# Editing a minibinder against a Lactobacillaceae FeS cluster biogenesis protein

The target is an FeS cluster biogenesis domain-containing protein from Lactobacillaceae.

Target sequence: MELEIDAAVQAKLLSKLGPDKRVLLSYNDGVGPYSHHGLIALQVDFQIVIIAADMPMTDYEASLTTNLGTWYVKGYSTSLLDERMRLTLNTTYGTIQLSGNEMIDDNVEIVDASHNV

Starting binder sequence: QSYAEMLRSNIARIYRLRRRAAPSGPIREAGERIYRYVEENPDLSDEELEQAVLGLAALTREALMQ

Folding the sequences together gives this model.
């Protein structure tokens, strides 16, 4: 399972990445340590979650090969994903889109959970 | 954007995910009925829209756990 990250999306991530970080493509259904707990519009979607390398990986047992290294996903969420995927920037709305054989999620948010500071 | 507009946008996203998790069968058909009801009724209350979100999310989770 492979994810190609467009340069425009990489630009939004680079300041948050580092050798002491891990990245999750998180299906945000309220399950697990980094799932969205807020109830703003009861969102159930994908998010790019950046964590510190020593933070727990509970529920994120599957992985993606990306052009920015290995990212992790919830094992059961792989049914929503395709073998080859892409993250692109929608320049009209400034939103990140996840697509495979078709659009999967048209508004993927970046959540930096790597710091409590 | 109003809260109702955010809920309708989220309904469209969850509907798409539900179709991927359950591309056919009873779970697919149940999700189609919820989505059609929401699309056909522009004056639904916030509470009704919240129930549609929860219903679609529950269907998606049911499909993923099969």
């Amino acid at each position: 399972m492979e994810l190609e990250i467009d340069a425009a999306v990489q630009a939004k991530l680079l300041s948050k990445l580092g050798p002491d970080k891990r990245v999750l493509l998180s299906y945000n259904d309220g399950v697990g340590p980094y799932s969205h707990h807020g109830l703003i519009a009861l969102q159930v979607d994908f998010q790019i979650v950046i964590i510190a390398a020593d933070m727990p990986m509970t529920d994120y047992e599957a992985s993606l090969t990306t052009n920015l290294g290995t990212w992790y996903v919830k094992g059961y969420s792989t049914s929503l994903l395709d073998e080859r995927m892409r993250l692109t920037l929608n320049t009209t709305y400034g939103t990140i889109q996840l697509s495979g054989n078709e659009m999967i999620d048209d508004n993927v948010e970046i959540v930096d959970a790597s710091h409590n500071v | 954007q109003s809260y109702a507009e955010m809920l309708r946008s989220n309904i469209a996203r969850i509907y798409r995910l539900r179709r991927r998790a359950a591309p056919s069968g009873p779970i697919r058909e149940a999700g189609e009925r919820i989505y059609r009801y929401v699309e056909e009724n522009p004056d639904l209350s916030d509470e009704e829209l919240e129930q549609a979100v929860l219903g679609l999310a529950a269907l998606t989770r049911e499909a993923l756990m099969q």

All structures and effects on binding described here are computed predictions, not measurements.

## L54I

The first mutant puts L54I into the starting binder, and computed binding stays about the same. Leucine and isoleucine both rest against target L42 from the binder's third helix, so the change in branching seems to matter little. The starting binder remains the template, meaning the best design so far, on which each mutant is built.

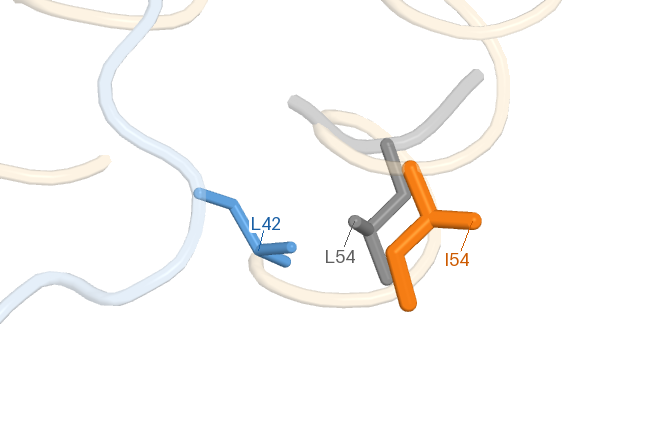
L54I beside target L42, with the old side chain in gray, the new one in orange and target residues in blue. Throughout, dashed lines are the polar contacts of just the one model drawn; the text counts only contacts that most of the models share.

## L17M

L17M is predicted to weaken binding. In the template, L17 on the first helix lies against target F46 and L80, whereas the methionine mutant cannot be placed reliably on the target. Both side chains are hydrophobic, which suggests that this site also cares about shape or rigidity. Leucine stays.

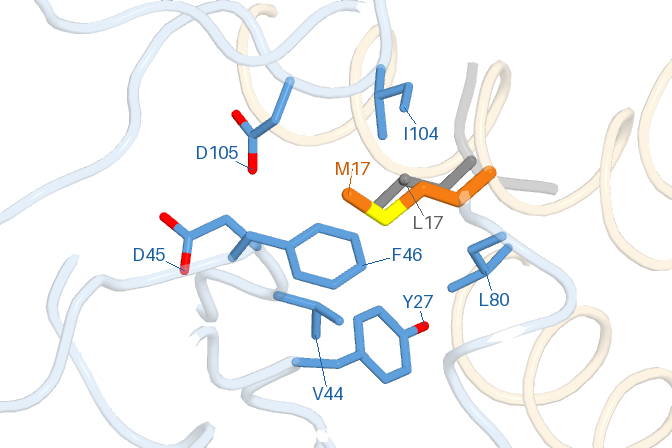
L17M among target residues including Y27, F46, L80 and I104.

## I14L/L54K

The double mutant I14L/L54K comes out about level with the template in the prediction. Binder position 14, on the first helix, still touches target V44, and position 54 still touches target L42. The hydrocarbon stem of lysine can probably stand in for leucine there. Neither edit is kept.

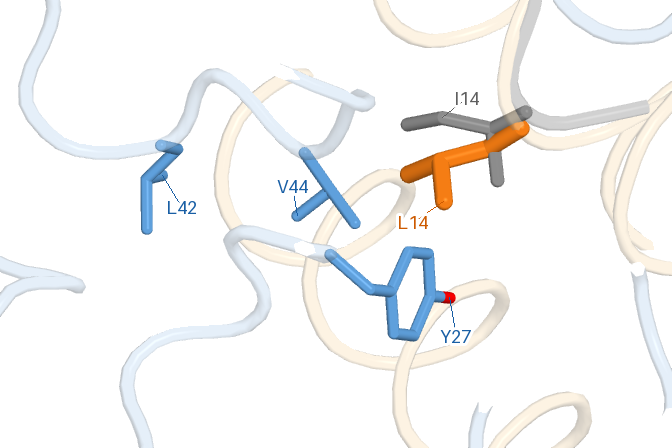
I14L with target Y27, L42 and V44.

## R16Y/R20D

With R16Y/R20D, predicted affinity decreases. Both of these first-helix arginines form salt bridges in the template: R16 with target D106, and R20 with target D82 and E102. The mutant has no dependable binding position, plausibly because it removes positive charge and brings a negative one to an acidic surface. The pair alone cannot show each edit's share, and both are dropped.

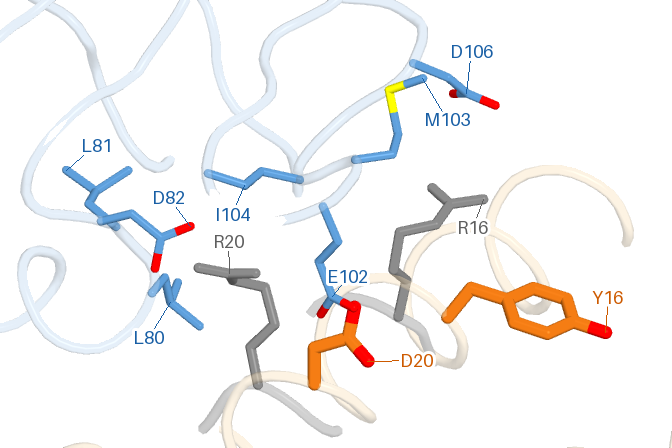
R16Y/R20D laid onto the template's pose, near target L80, D82, E102 and D106.

## E50D

E50D comes out behind in the prediction. The template's E50, on the third helix, leans on target L42, and with aspartate the binder's placement becomes uncertain. Aspartate keeps the charge but is shorter and less favorable in a helix, so lost reach or a less stable helix could be responsible. Glutamate is retained.

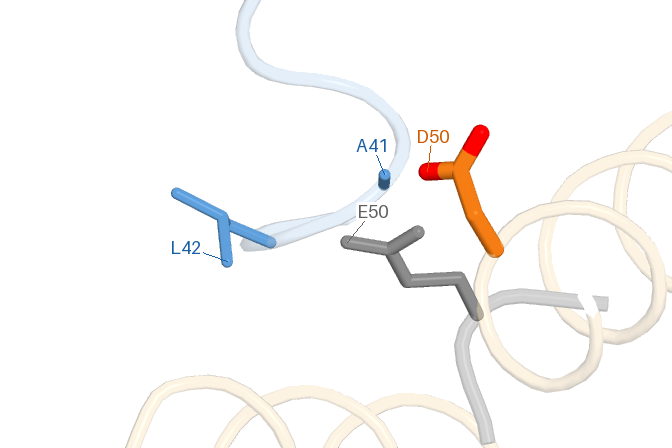
E50D next to target A41 and L42.

## R20I/A57W

Computed binding goes down for R20I/A57W, and no clear arrangement of the complex emerges. Isoleucine cannot make the salt bridges of binder R20. On the third helix, A57 only grazes target V44, and a tryptophan may be too large for that space. Either edit could account for the loss, and neither goes forward.

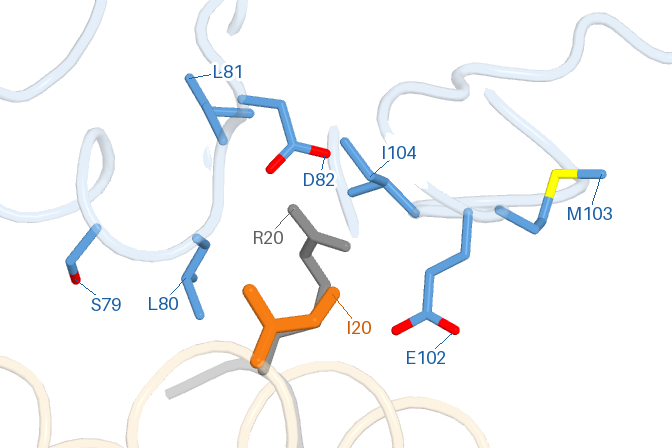
R20I with target residues including L80, D82, E102 and I104.

## V53E/M65Y

Combining V53E and M65Y lowers predicted affinity. In the template's third helix, V53 contacts target L42 and M65 contacts target Y76, but the mutant's contacts are too uncertain to read. A charge beside the nonpolar target L42 may be costly, as may a stiff ring in place of the pliable methionine. The template is unchanged.

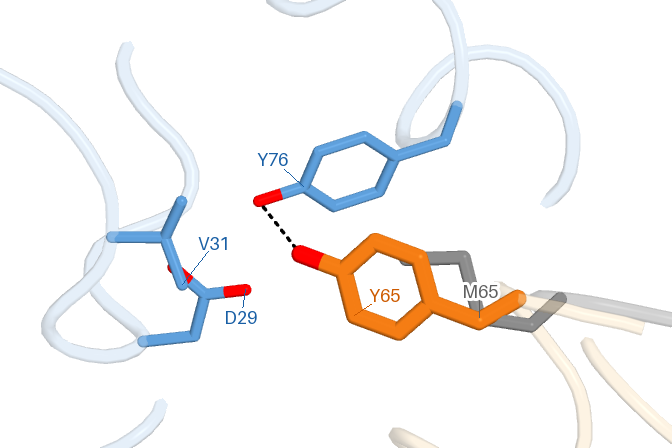
M65Y near target D29, V31 and Y76.

## R61K

R61K leaves computed binding essentially where it was. Binder R61, on the third helix, forms a salt bridge with target D29, while the lysine merely brushes target V31. Since the bridge disappears with no evident cost, it probably contributes little, as is common for charge pairs exposed to water. The edit is not adopted.

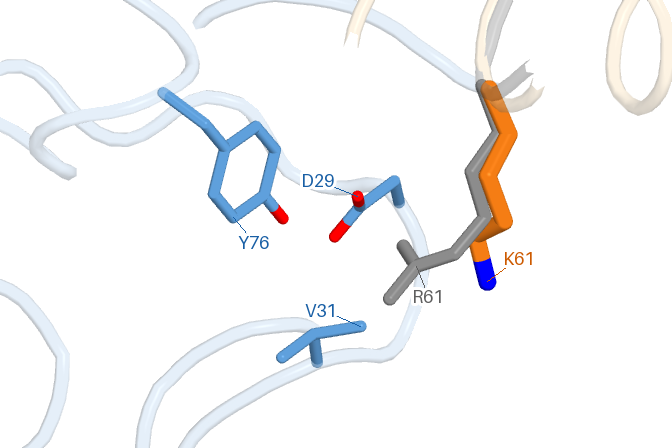
R61K alongside target D29, V31 and Y76.

## L64S

The L64S mutant falls behind the template in the prediction. Near the end of the third helix, L64 nestles against target Y27, Y76 and L80. Serine is small and polar and would likely leave this hydrophobic patch uncovered, which may be why the mutant finds no convincing fit. Leucine stays in place.

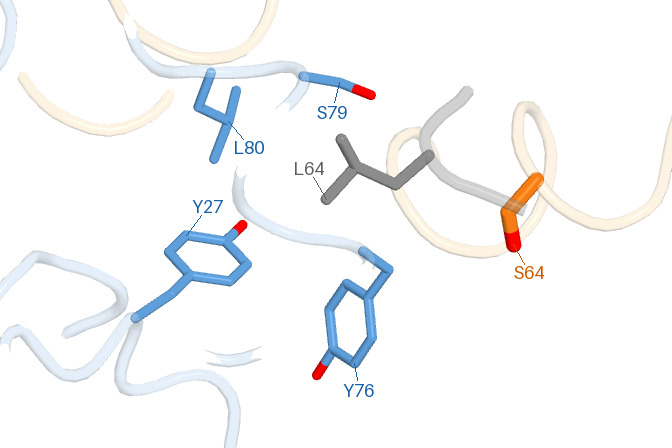
L64S superimposed on the template's pose, with target Y27, Y76, S79 and L80.

## M6W/R61Y

M6W/R61Y is expected to weaken binding. The template's M6, early in the first helix, makes only glancing contact with target I40 and A41, and the mutant's position on the target is unresolved. R61K has already given up the bridge to target D29 without apparent harm, so the bulk of one or both new rings is a likelier cause. Both edits are set aside.

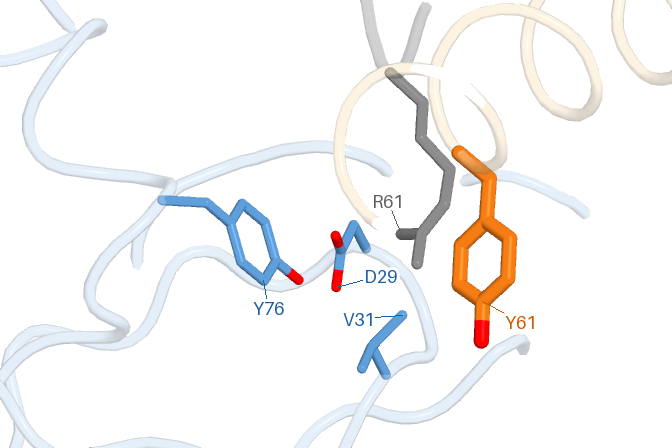
R61Y with target D29, V31 and Y76.

## R20D

When R20D is made alone, computed binding goes down. Besides pairing with target D82 and E102, the template's arginine lies along target L80 and I104 and donates a hydrogen bond to the L80 backbone. Aspartate yields no trustworthy complex, and is probably both too short and repelled by the target's acids. This edit could thus suffice to explain the R16Y/R20D result, and arginine is kept.

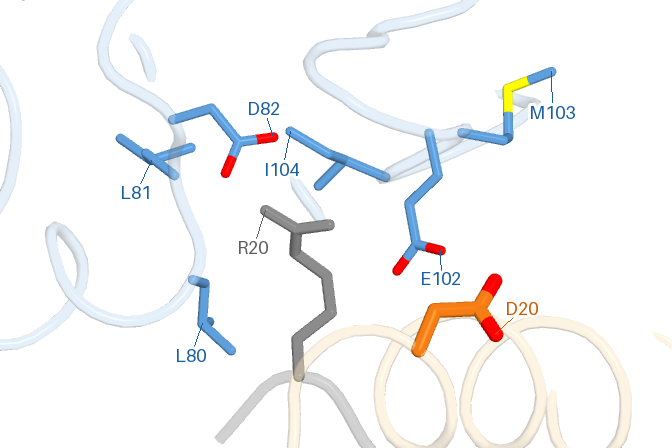
R20D laid onto the template's pose, among target L80, D82, E102 and I104.

## R20L/L64F

Predicted affinity decreases with R20L/L64F, and the way this mutant sits on the target is unclear. Leucine offers none of the polar contacts of binder R20. Phenylalanine might crowd target Y27, Y76 and L80, but its effect cannot be separated from the loss of the arginine. Neither edit enters the template.

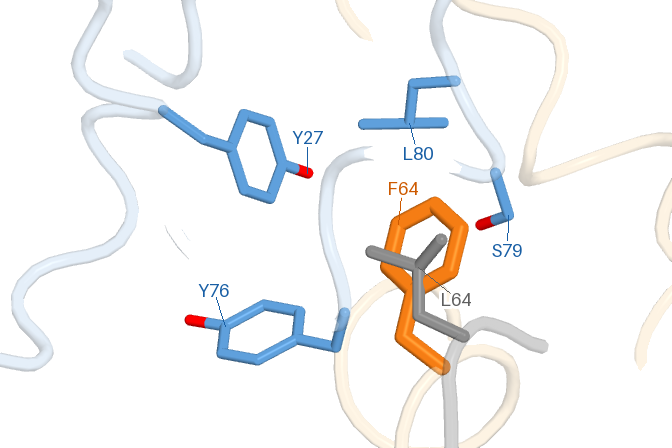
L64F beside target Y27, Y76, S79 and L80.

## R20Y

On its own, R20Y comes out behind in the prediction, with no well-defined binding position. Tyrosine is large and can donate a hydrogen bond, yet it has no positive charge for target D82 and E102. Size and hydrogen bonding alone therefore seem insufficient here, and the template keeps R20.

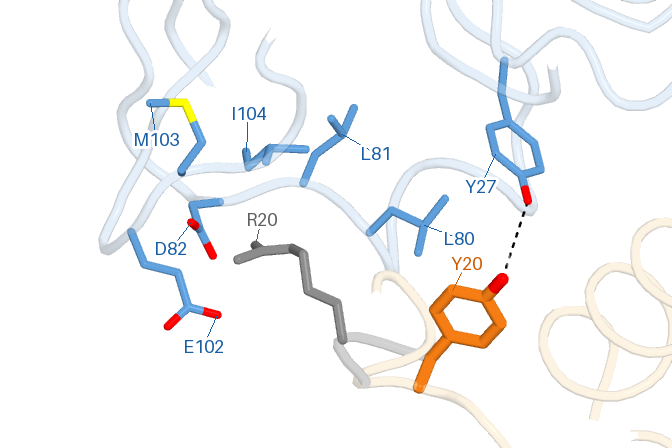
R20Y among target residues including Y27, L80, D82 and E102.

## N10M/R20V

For N10M/R20V, computed binding drops. The template's N10, on the first helix, hydrogen bonds to the backbone of target A41 and L42 and touches target Q43. The mutant's contacts cannot be assigned with confidence. Every mutant lacking R20 has fallen behind, so valine may explain this result, leaving the effect of methionine unknown. Both edits are discarded.

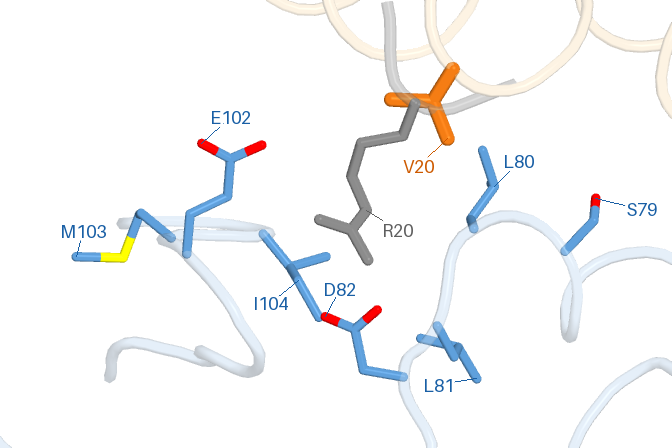
R20V near target L80, D82, E102 and I104.

## N10W

N10W is predicted to strengthen binding. Tryptophan gives up the asparagine's hydrogen bonds to the target backbone and instead lies against target L42 and Q43. Its broad ring may bury enough nonpolar surface to outweigh those bonds, whose net value is often modest because water competes for them. This mutant becomes the template.

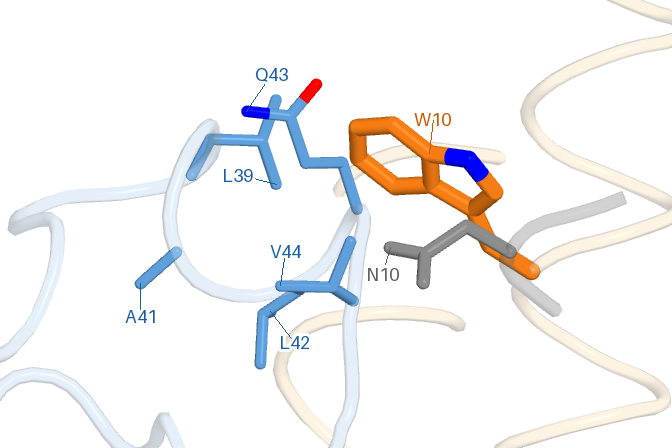
N10W with target L39, A41, L42, Q43 and V44.

## Y15H/L17F

Adding Y15H/L17F to the N10W template increases predicted affinity by a large margin. In that template, L17 touches only target L80. F17 instead reaches target Y27, V44, D45, F46, I104 and D105, while binder position 15 makes no consistent target contact as either tyrosine or histidine.

A flat, rigid ring may fill this largely hydrophobic site in a way that leucine and the flexible methionine do not. The contacts point toward L17F, but no mutant separates the two edits, so the gain belongs to the pair. Both are carried forward.

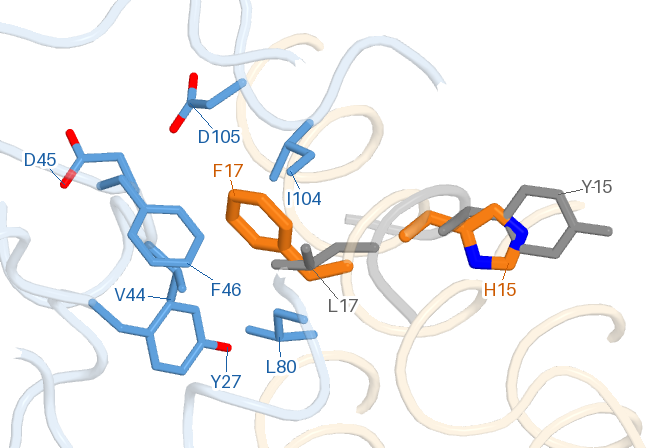
Y15H/L17F with target residues including Y27, V44, F46, L80 and I104.

## R13E

R13E sends computed binding sharply down from that of the N10W/Y15H/L17F template. There, R13 on the first helix forms salt bridges with target D105 and D106. Glutamate presumably turns that attraction into repulsion, and the mutant has no reliable placement. The template keeps its arginine.

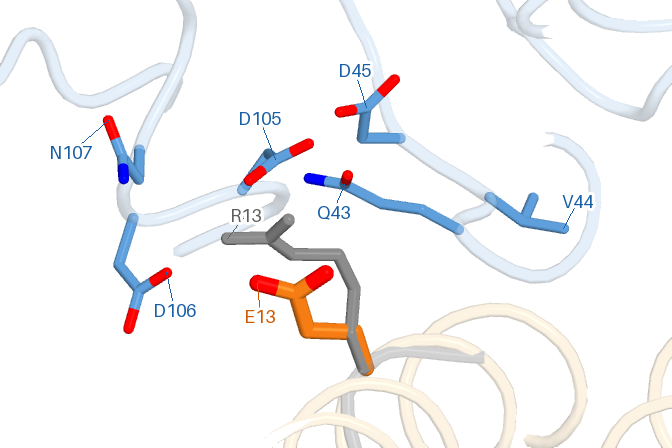
R13E superimposed on the template's pose, near target D45, D105 and D106.

## The resulting design

The best design in the series is N10W/Y15H/L17F. It comes out far ahead of the starting binder in the prediction, and its interface is modelled with confidence.

Final binder sequence: QSYAEMLRSWIARIHRFRRRAAPSGPIREAGERIYRYVEENPDLSDEELEQAVLGLAALTREALMQ

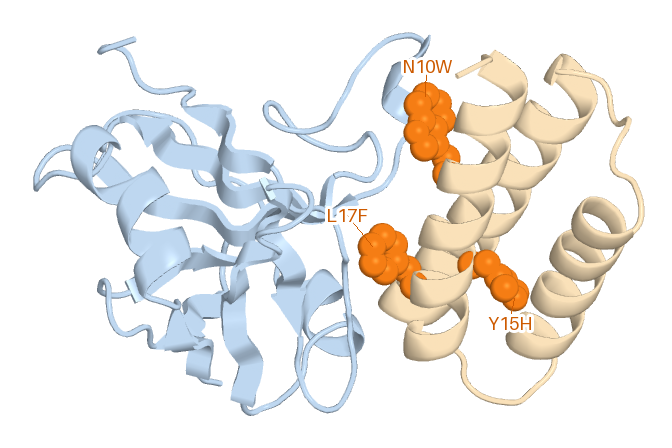
The whole final complex, with the target in pale blue, the binder in pale orange and the side chains of N10W/Y15H/L17F as orange spheres.

## What this target wants from a binder

The predictions favor a first helix that combines hydrophobic packing with positive charge. Tryptophan at binder position 10 covers target L42, and isoleucine or leucine at 14 meets target V44. Phenylalanine at 17, tested only together with H15, fills the site around target Y27, F46 and I104. Arginine is favored at 13, facing target D105 and D106, and at 20, where it pairs with target D82 and E102 and hydrogen bonds to the backbone of target L80.

On the third helix, the favored contacts are nonpolar: V53 against target L42, L64 against target Y27, Y76 and L80, and M65 against target Y76. Binder position 54 tolerates isoleucine or lysine, and 61 tolerates lysine. Glutamate is preferred to aspartate at 50, although it is not among the final design's main contacts.

The predictions argue against acidic residues at binder positions 13 and 20, tyrosine at 20, methionine at 17 and serine at 64, and no mutant that replaces R20 keeps up with its template. Glutamate at 53 and aromatic rings at 6, 16, 57, 61, 64 and 65 appear only in double mutants with lower computed binding, so they call for caution, though their individual effects remain unknown.